# Tuning a helical minibinder against a Knr4/Smi1-like protein

The surface this binder covered was made largely of loops, with exposed glycines, scattered acidic side chains and a few hydrophobic patches. It belonged to a bacterial Knr4/Smi1-like domain-containing protein, and the 93-residue minibinder lay across it with its second and third helices.

Target sequence: MASIVYTIQNLPNLLPLKAASNTEITDAELQLRIRFSDEYKAYLSTFGAIIADGIELTGVAKSEHRNVVPVTKQEWDLNNNVPHTMYVVESTGIDGVIIWQDTSGLIYQTSPGTQPKQIAKSLNDYIIGRTK

Starting binder: MKEKRKNLIELIFYLKRLEKLIQLINAVYKMIKSPKLKELARQLRSYAIKHYKYIRRLIKNGKYTEEFVKYVKRDFKKVESWFEELLEEMAEQ

Structure prediction before any mutation:
């Protein structure tokens, strides 16, 4: 079991969506012209997307605000400092802060109009830090 | 100067719209019986309140740039999309 799956399963008040199929995941990667990290793929294939006590992660979803594809494209349009090798994993709702991941699994933060700053080595580490 | 005033007016506009939207979210929350939908509504309400506080801080701190207005609009659209999701799920109950 991937570490991210175990961590998320133990979040309080977890509301997952439908697990994403391999086809849905591959289609999302194609639309963004990027590769998701293995960690994010494990997350998508298990939960689709989640909400849990103050944490809302993007994923595969019908609702645009939860869907990694339109959310990432919107944020690329808003902030020209972000390379199109990163995808959005969370729109935090805190001071306009966005959390991103790249293919290697590194986690970055932006504030409105700023350069990405690495803040964690994995989504798993990020989520653990958020819940402490 | 003219641009700052326009941007301040837009921030106040979104603050007022969001205030009304939060009132609607809270009213809907009180009507929900499904525990899953009630939790979805609770999370939406929490997000919307965080955004409301952010707009107030922008106004208080004199942050009246076009860039901040764009991000405020983005966050408002997210609240709207989430509320639409909630209403659709309720209608399917």
């Amino acid at each position: 079991m991937a570490s991210i799956v175990y961590t998320i399963q133990n979040l309080p008040n977890l509301l997952p969506l439908k697990a994403a199929s391999n086809t849905e995941i591959t289609d999302a990667e194609l639309q963004l012209r990027i590769r998701f990290s293995d960690e994010y793929k494990a997350y998508l294939s298990t939960f689709g997307a989640i909400i849990a006590d103050g944490i809302e992660l993007t994923g595969v979803a019908k609702s645009e605000h939860r869907n990694v594809v339109p959310v990432t494209k919107q944020e690329w349009d808003l902030n020209n400092n972000v390379p199109h090798t990163m995808y959005v994993v969370e729109s935090t709702g805190i001071d306009g802060v966005i959390i991103w991941q790249d293919t290697s699994g590194l986690i970055y933060q932006t504030s409105p109009g700023t350069q990405p700053k690495q803040i964690a080595k994995s989504l798993n580490d990020y989520i653990i830090g958020r819940t402490k | 100067m003219k641009e700052k005033r326009k941007n301040l007016i837009e921030l106040i506009f979104y603050l007022k719209r969001l205030e009304k939207l939060i009132q609607l979210i809270n009213a809907v929350y009180k009507m929900i019986k499904s525990p899953k939908l009630k939790e979805l509504a609770r999370q939406l309400r929490s997000y919307a309140i965080k955004h409301y506080k952010y707009i107030r801080r922008l106004i208080k701190n004199g942050k009246y740039t076009e860039e901040f207005v764009k991000y405020v609009k983005r966050d408002f659209k997210k609240v709207e999309s989430w509320f639409e999701e909630l209403l659709e799920e309720m209608a399917e109950q």

Every structure here was a prediction, and every binding outcome was computed from the modelled interface rather than measured. Each round mutated the baseline, meaning the best binder so far, and was compared with it.

## Round 1: Y47L

Y47L was predicted to diminish binding sharply. In helix 2, the binder's Tyr47 had rested against the target's Gly93, which leucine only grazed. Glycine leaves its backbone exposed, and a flat ring probably covers that better than a branched side chain. The baseline kept tyrosine.

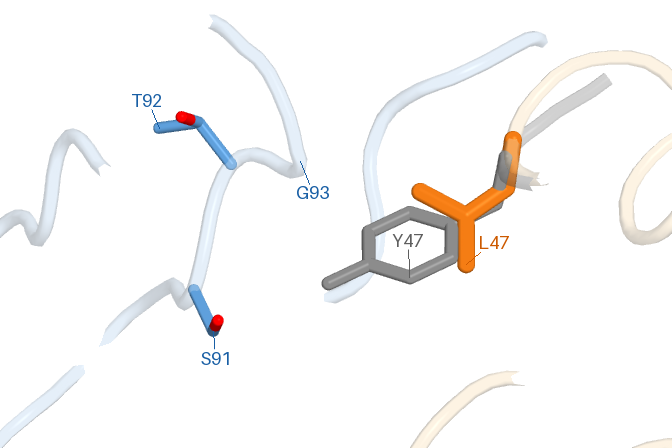
Y47L beside Ser91, Thr92 and Gly93, with the old side chain gray, the new one orange and target residues blue. Throughout, dashed lines are the polar contacts of just the one model drawn; the discussion ignores those that don't recur across predictions.

## Round 2: Y71H

Y71H, in helix 3, was expected to hurt and was dropped. Tyrosine had touched the target's Leu78 and Pro112 while hydrogen bonding to the backbone of Leu78 and Gly113. Histidine kept the touch but lost the bonds, perhaps for lack of reach.

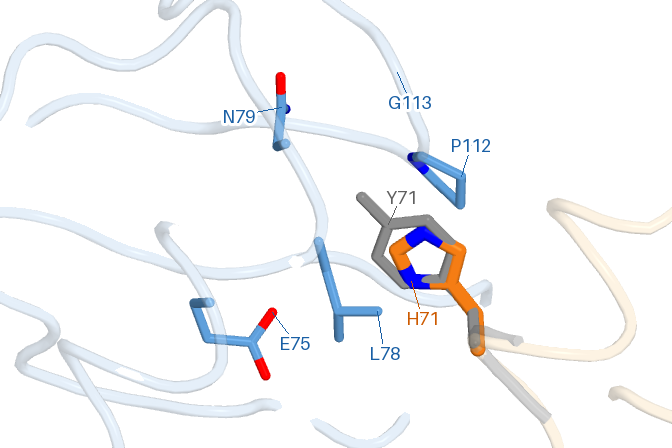
Y71H with target Leu78, Pro112 and Gly113.

## Round 3: E39R

Predicted binding was essentially unchanged by E39R, so the baseline stood. Arginine removed a negative charge near the target's Asp53 and still met Asn13, but left Leu15. The binder's Arg42 also lost its salt bridge to Asp53, which may have cancelled any relief from repulsion.

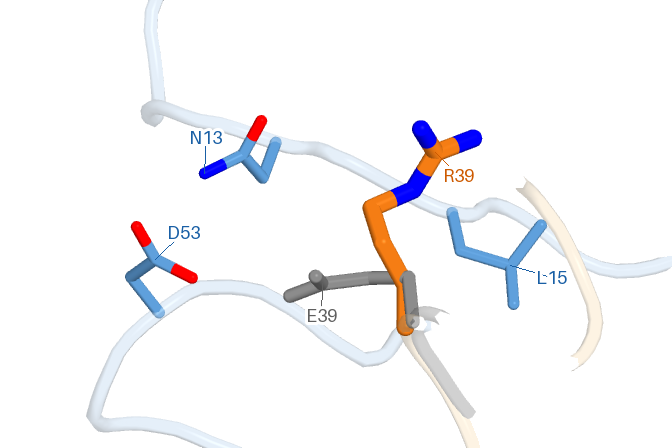
E39R near target Asn13, Leu15 and Asp53.

## Round 4: Q43N, K50R, R56E

Together, Q43N, K50R and R56E were predicted to boost binding, and they became the baseline. The shorter Asn43 gave up the target's Asp53 but kept the contact with Ile51 and the hydrogen bond to Gly54's backbone. Where lysine had only skimmed the target, Arg50 hydrogen bonded to the backbone of Thr92 and Gly93. Binder position 56 stayed off the interface. Arginine suits exposed carbonyls, making it a plausible contributor, but no mutation was tested alone.

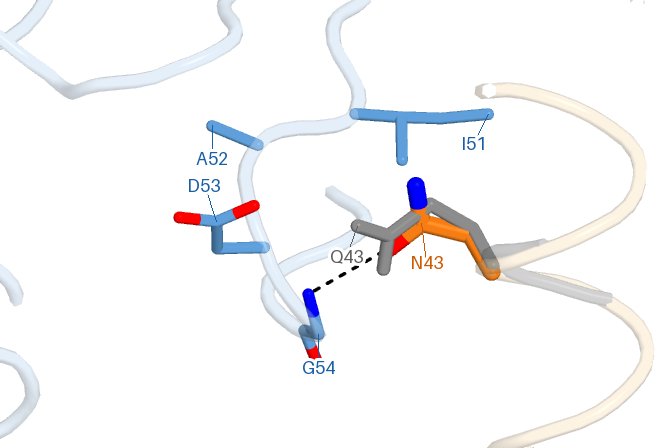
Q43N with target Ile51, Asp53 and Gly54.

## Round 5: Y47F

Y47F was expected to help and was carried forward. Phenylalanine still covered the target's Gly93 and also met Thr92. Set beside the leucine result, this suggested that the ring was the useful part and the hydroxyl was dispensable.

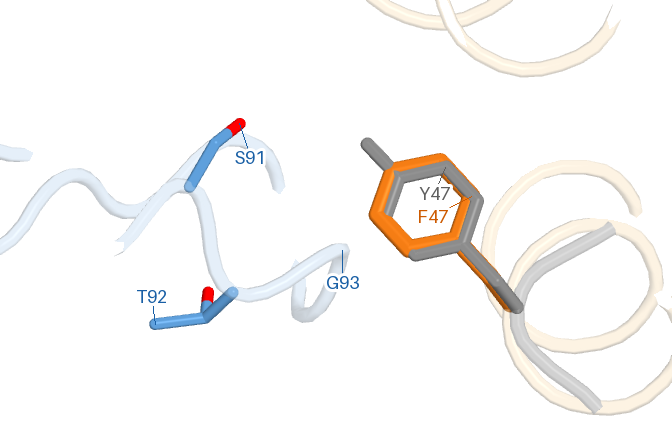
Y47F beside target Thr92 and Gly93.

## Round 6: F47T, H51L, R57Q

A large drop in predicted binding followed F47T, H51L and R57Q, and all were discarded. Thr47 lost the ring's hold on the target's Thr92 and Gly93, Leu51 lost histidine's faint contact with Gly93, and neutral Gln57 gave up the salt bridge to Asp95. Removing either the ring or the charge could have been costly.

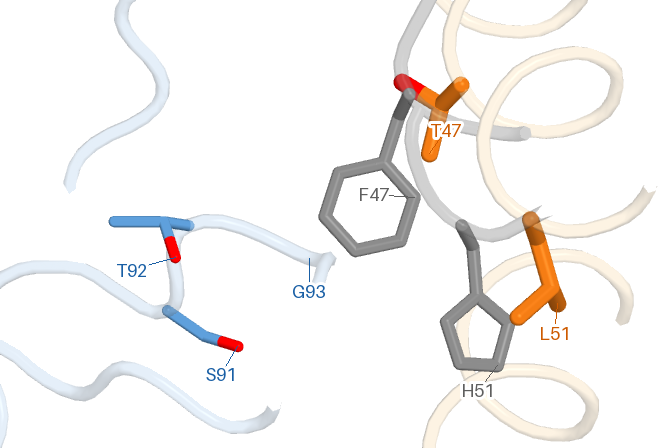
F47T and H51L near target Thr92 and Gly93.

## Round 7: F68L, R74Y

The pair F68L and R74Y was expected to hurt, leaving the baseline in place. Leu68 still met the target's Pro112. Tyr74 touched the target's Gln74 and Leu78, but lost arginine's salt bridge to Glu75, backbone bond to Gly96 and contact with Ile98. The binder's Lys78 also lost its bridge to Glu56, which Arg50 picked up. The disturbed charge pairing seemed the likelier cause.

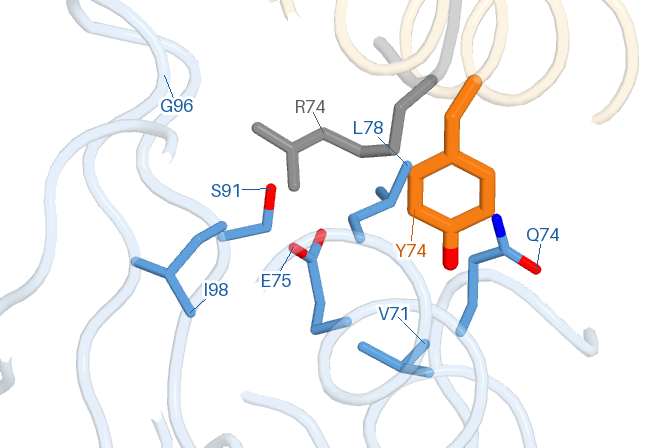
R74Y among target Gln74, Glu75, Leu78, Gly96 and Ile98.

## Round 8: K36P, F68D, E85I

K36P, F68D and E85I were predicted to diminish binding severely and were not kept. The binder could not be placed reliably, so its new contacts were unknown. Lys36 had brushed the target's Leu15, Phe68 had covered Pro112, and Glu85 had bonded to Ser63, His65 and Arg66. Proline can disrupt a helix, aspartate suits a nonpolar patch poorly, and isoleucine cannot replace polar bonds, so any could have contributed.

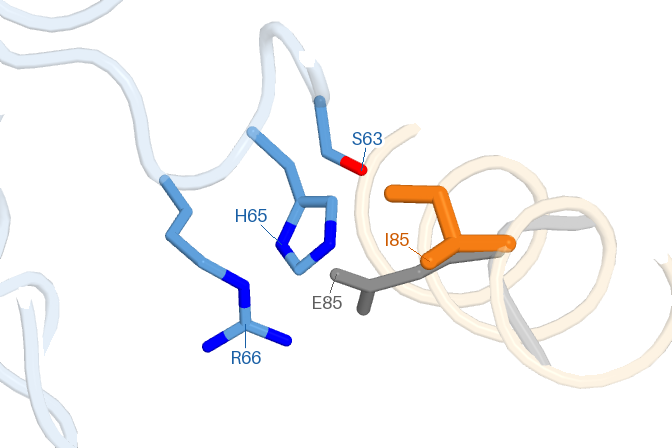
E85I, laid onto the earlier design's pose, near target Ser63, His65 and Arg66.

## Round 9: N43K

On its own, N43K was expected to hurt, so asparagine stayed. Lysine touched the target's Ile51 and Ala52 and formed a salt bridge with Asp53, but lost the bond to Gly54's backbone. The binder's Phe47 also slipped off Thr92, and Trp82 off Ile51. A compact amide apparently fitted better than a long, charged chain.

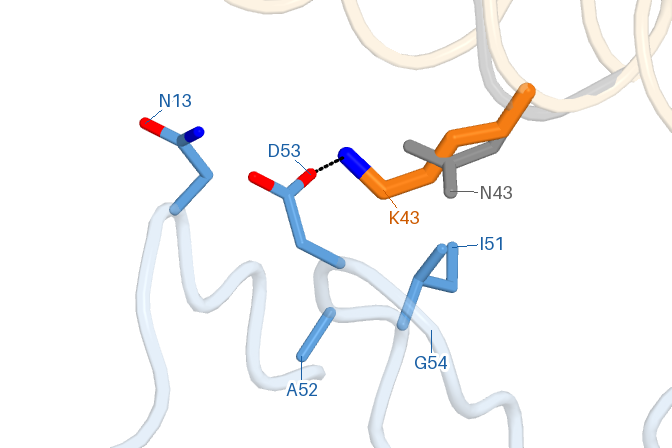
N43K with target Ile51, Ala52, Asp53 and Gly54.

## Round 10: K70L, E85L

With K70L and E85L, predicted binding fell steeply, and both were dropped. Again there was no trustworthy binding arrangement. Lys70 had hardly reached the target's Leu78, whereas Glu85 had hydrogen bonded to Ser63 and His65 and paired with Arg66. As in round 8, replacing that glutamate with a hydrophobic residue was suspect, though it was not isolated.

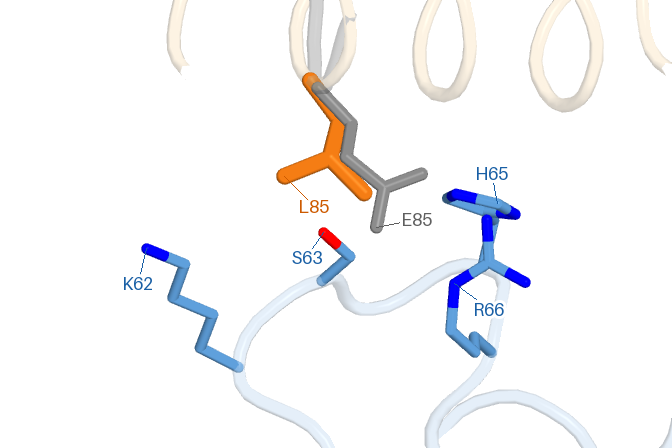
E85L, laid onto the earlier design's pose, near target Ser63, His65 and Arg66.

## Round 11: S46I, H51V

S46I with H51V was predicted to boost binding and became the baseline. Serine had made no lasting contact, but Ile46 reached the target's Gly54. Val51, like histidine, only grazed Gly93. The binder's Arg50 moved a backbone bond from Gly93 to Gly54. Better coverage of that glycine was a reasonable explanation, although the mutations were not separated.

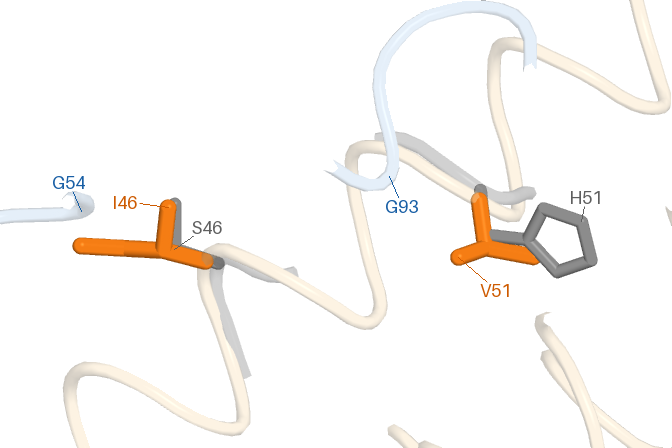
S46I and H51V with target Gly54 and Gly93.

## Round 12: K36R, V51T

K36R and V51T were expected neither to help nor to hurt, and were not adopted. Arg36 leaned on the target's Leu15 as lysine had, and Thr51 stayed as marginal to Gly93 as valine. Similar shapes made similar contacts.

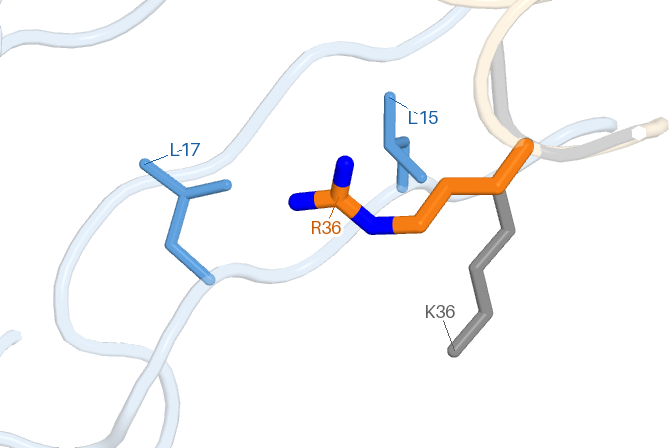
K36R near target Leu15 and Leu17.

## Round 13: L40N, E67M, R74K

Predicted binding held roughly level with L40N, E67M and R74K, so the baseline remained. Asn40 was peripheral, like leucine, while Met67 made fuller contact with the target's Pro112 and Gly113. Lys74 lost Gly96 and Ile98 but kept the salt bridge to Glu75. Compared with tyrosine in round 7, this hinted that positive charge mattered, though Met67 may have offset a loss.

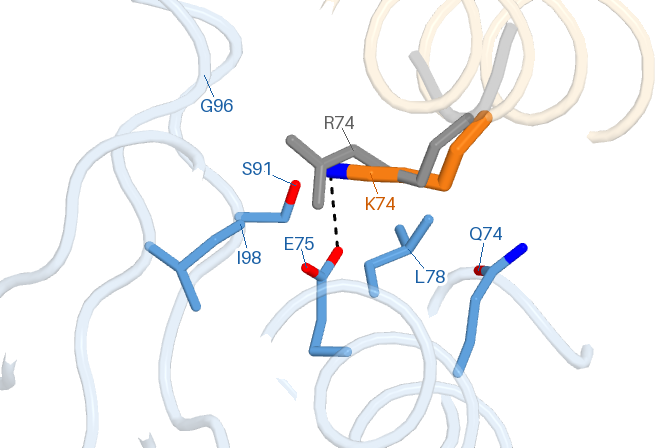
R74K among target Glu75, Leu78, Gly96 and Ile98.

## Round 14: L40F, F68Y, Y71H

The combination of L40F, F68Y and Y71H made little predicted difference to binding and was set aside. Phe40 settled against the target's Ile51, and Tyr68 kept the contact with Pro112. His71 again lacked tyrosine's backbone bonds. Since Y71H alone had been unfavorable, the other mutations or the newer baseline may have compensated.

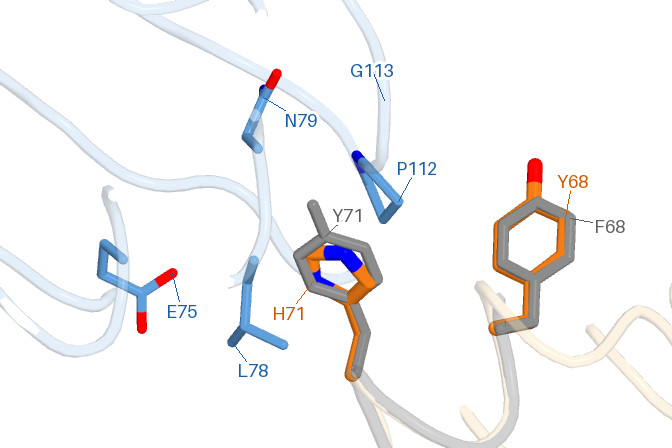
Y71H and F68Y with target Leu78, Pro112 and Gly113.

## Round 15: F47V, Y54M, D75S

F47V, Y54M and D75S were expected to hurt badly and went no further. Val47 lost the target's Thr92 and Gly93, Met54 kept Asp95 but lost Gly96, and Ser75 gave up aspartate's slight contacts with this region. The result fitted a need for a ring at binder position 47, although the accompanying losses could also have counted.

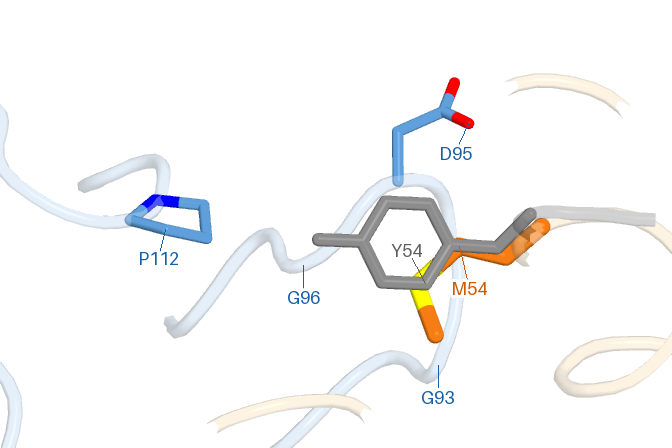
Y54M near target Gly93, Asp95 and Gly96.

## Round 16: N43Q, V51W

N43Q plus V51W was predicted to diminish binding, so neither was retained. Gln43 kept the target's Ile51 and Gly54 and added Asp53, while Trp51 lay against Gly93. However, the binder's Phe47 shifted from Gly93 toward Gly54 and Glu56, and Ile46 lost Gly54. The larger side chains may have crowded out well-placed neighbors.

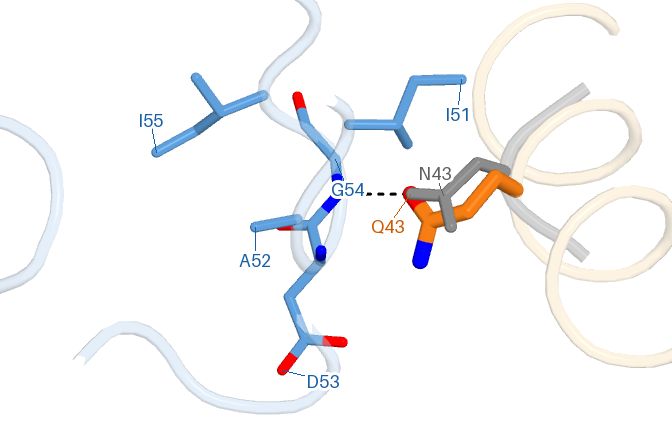
N43Q with target Ile51, Asp53 and Gly54.

## Round 17: K36L, F68H

No clear change in binding was predicted for K36L with F68H, and the baseline stood. Leu36 only brushed the target's Leu15, and His68 no longer held Pro112. Both original contacts therefore looked dispensable.

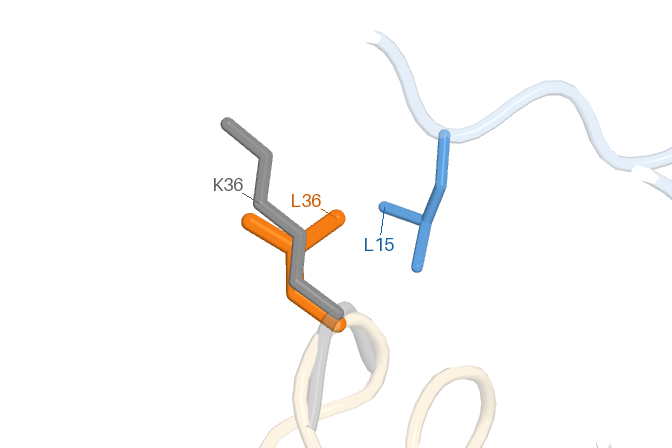
K36L beside target Leu15.

## Round 18: S81R

S81R was expected to leave binding about the same and was not kept. Arginine touched the target's His65, as serine had. The binder's Lys78 traded its bond to Ser91's backbone for bonds to His65, apparently an even exchange.

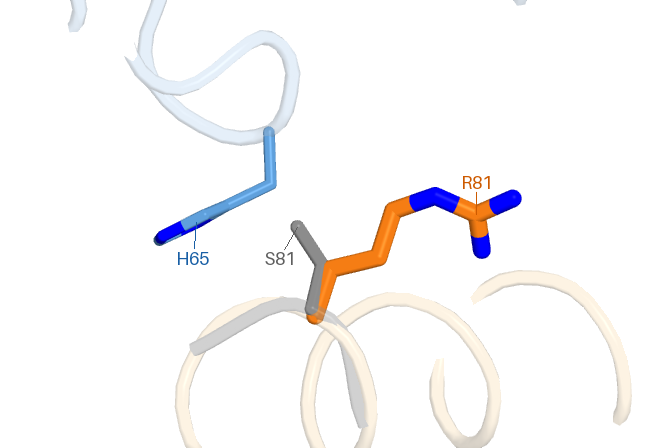
S81R beside target His65.

## The final design

The best design was the baseline from round 11, carrying Q43N, S46I, Y47F, K50R, H51V and R56E. It was predicted to bind far better than the starting binder, and its interface was modelled with confidence.

Final binder: MKEKRKNLIELIFYLKRLEKLIQLINAVYKMIKSPKLKELARNLRIFAIRVYKYIERLIKNGKYTEEFVKYVKRDFKKVESWFEELLEEMAEQ

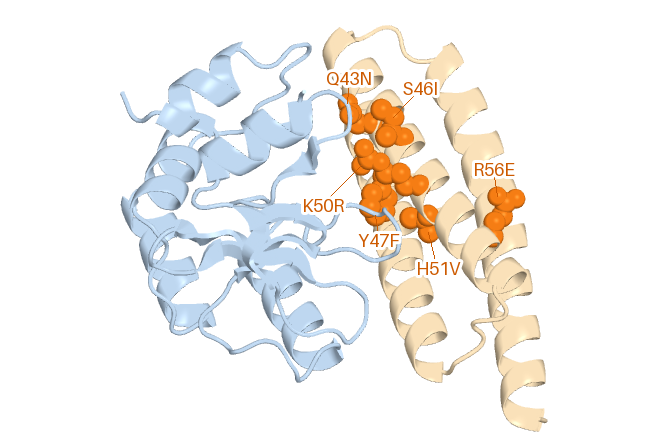
The final complex, with the target pale blue, the binder pale orange and side chains that differ from the start as orange spheres.

## What this target wants

On helix 2, the predictions favored covering the target's exposed backbone. The clearest preference was an aromatic ring at binder position 47, ideally phenylalanine, over Thr92 and Gly93. Around it, they favored a compact Asn43 bonding to Gly54, a hydrophobic Ile46 against that glycine, and Arg50 bonding to the loop backbone, although these arrived in groups. The binder's Tyr54 and Arg57 held the Asp95 region, and Arg42 paired with Asp53.

On helix 3, the favored pattern was Tyr71 spanning the target's Leu78 and Gly113, a positive residue at 74 facing Glu75, and Glu85 engaging Ser63, His65 and Arg66. The binder's Lys78 and Trp82 contacted Glu56 and His65 but were never mutated. Binder positions 36, 39, 68 and 81 each tolerated some substitution.

The predictions argued against a non-aromatic residue at binder position 47 and lysine at 43. On evidence from combined mutations, they also disfavored a hydrophobic residue at 85, losing the charge at 57 or 74, and extra bulk at 51.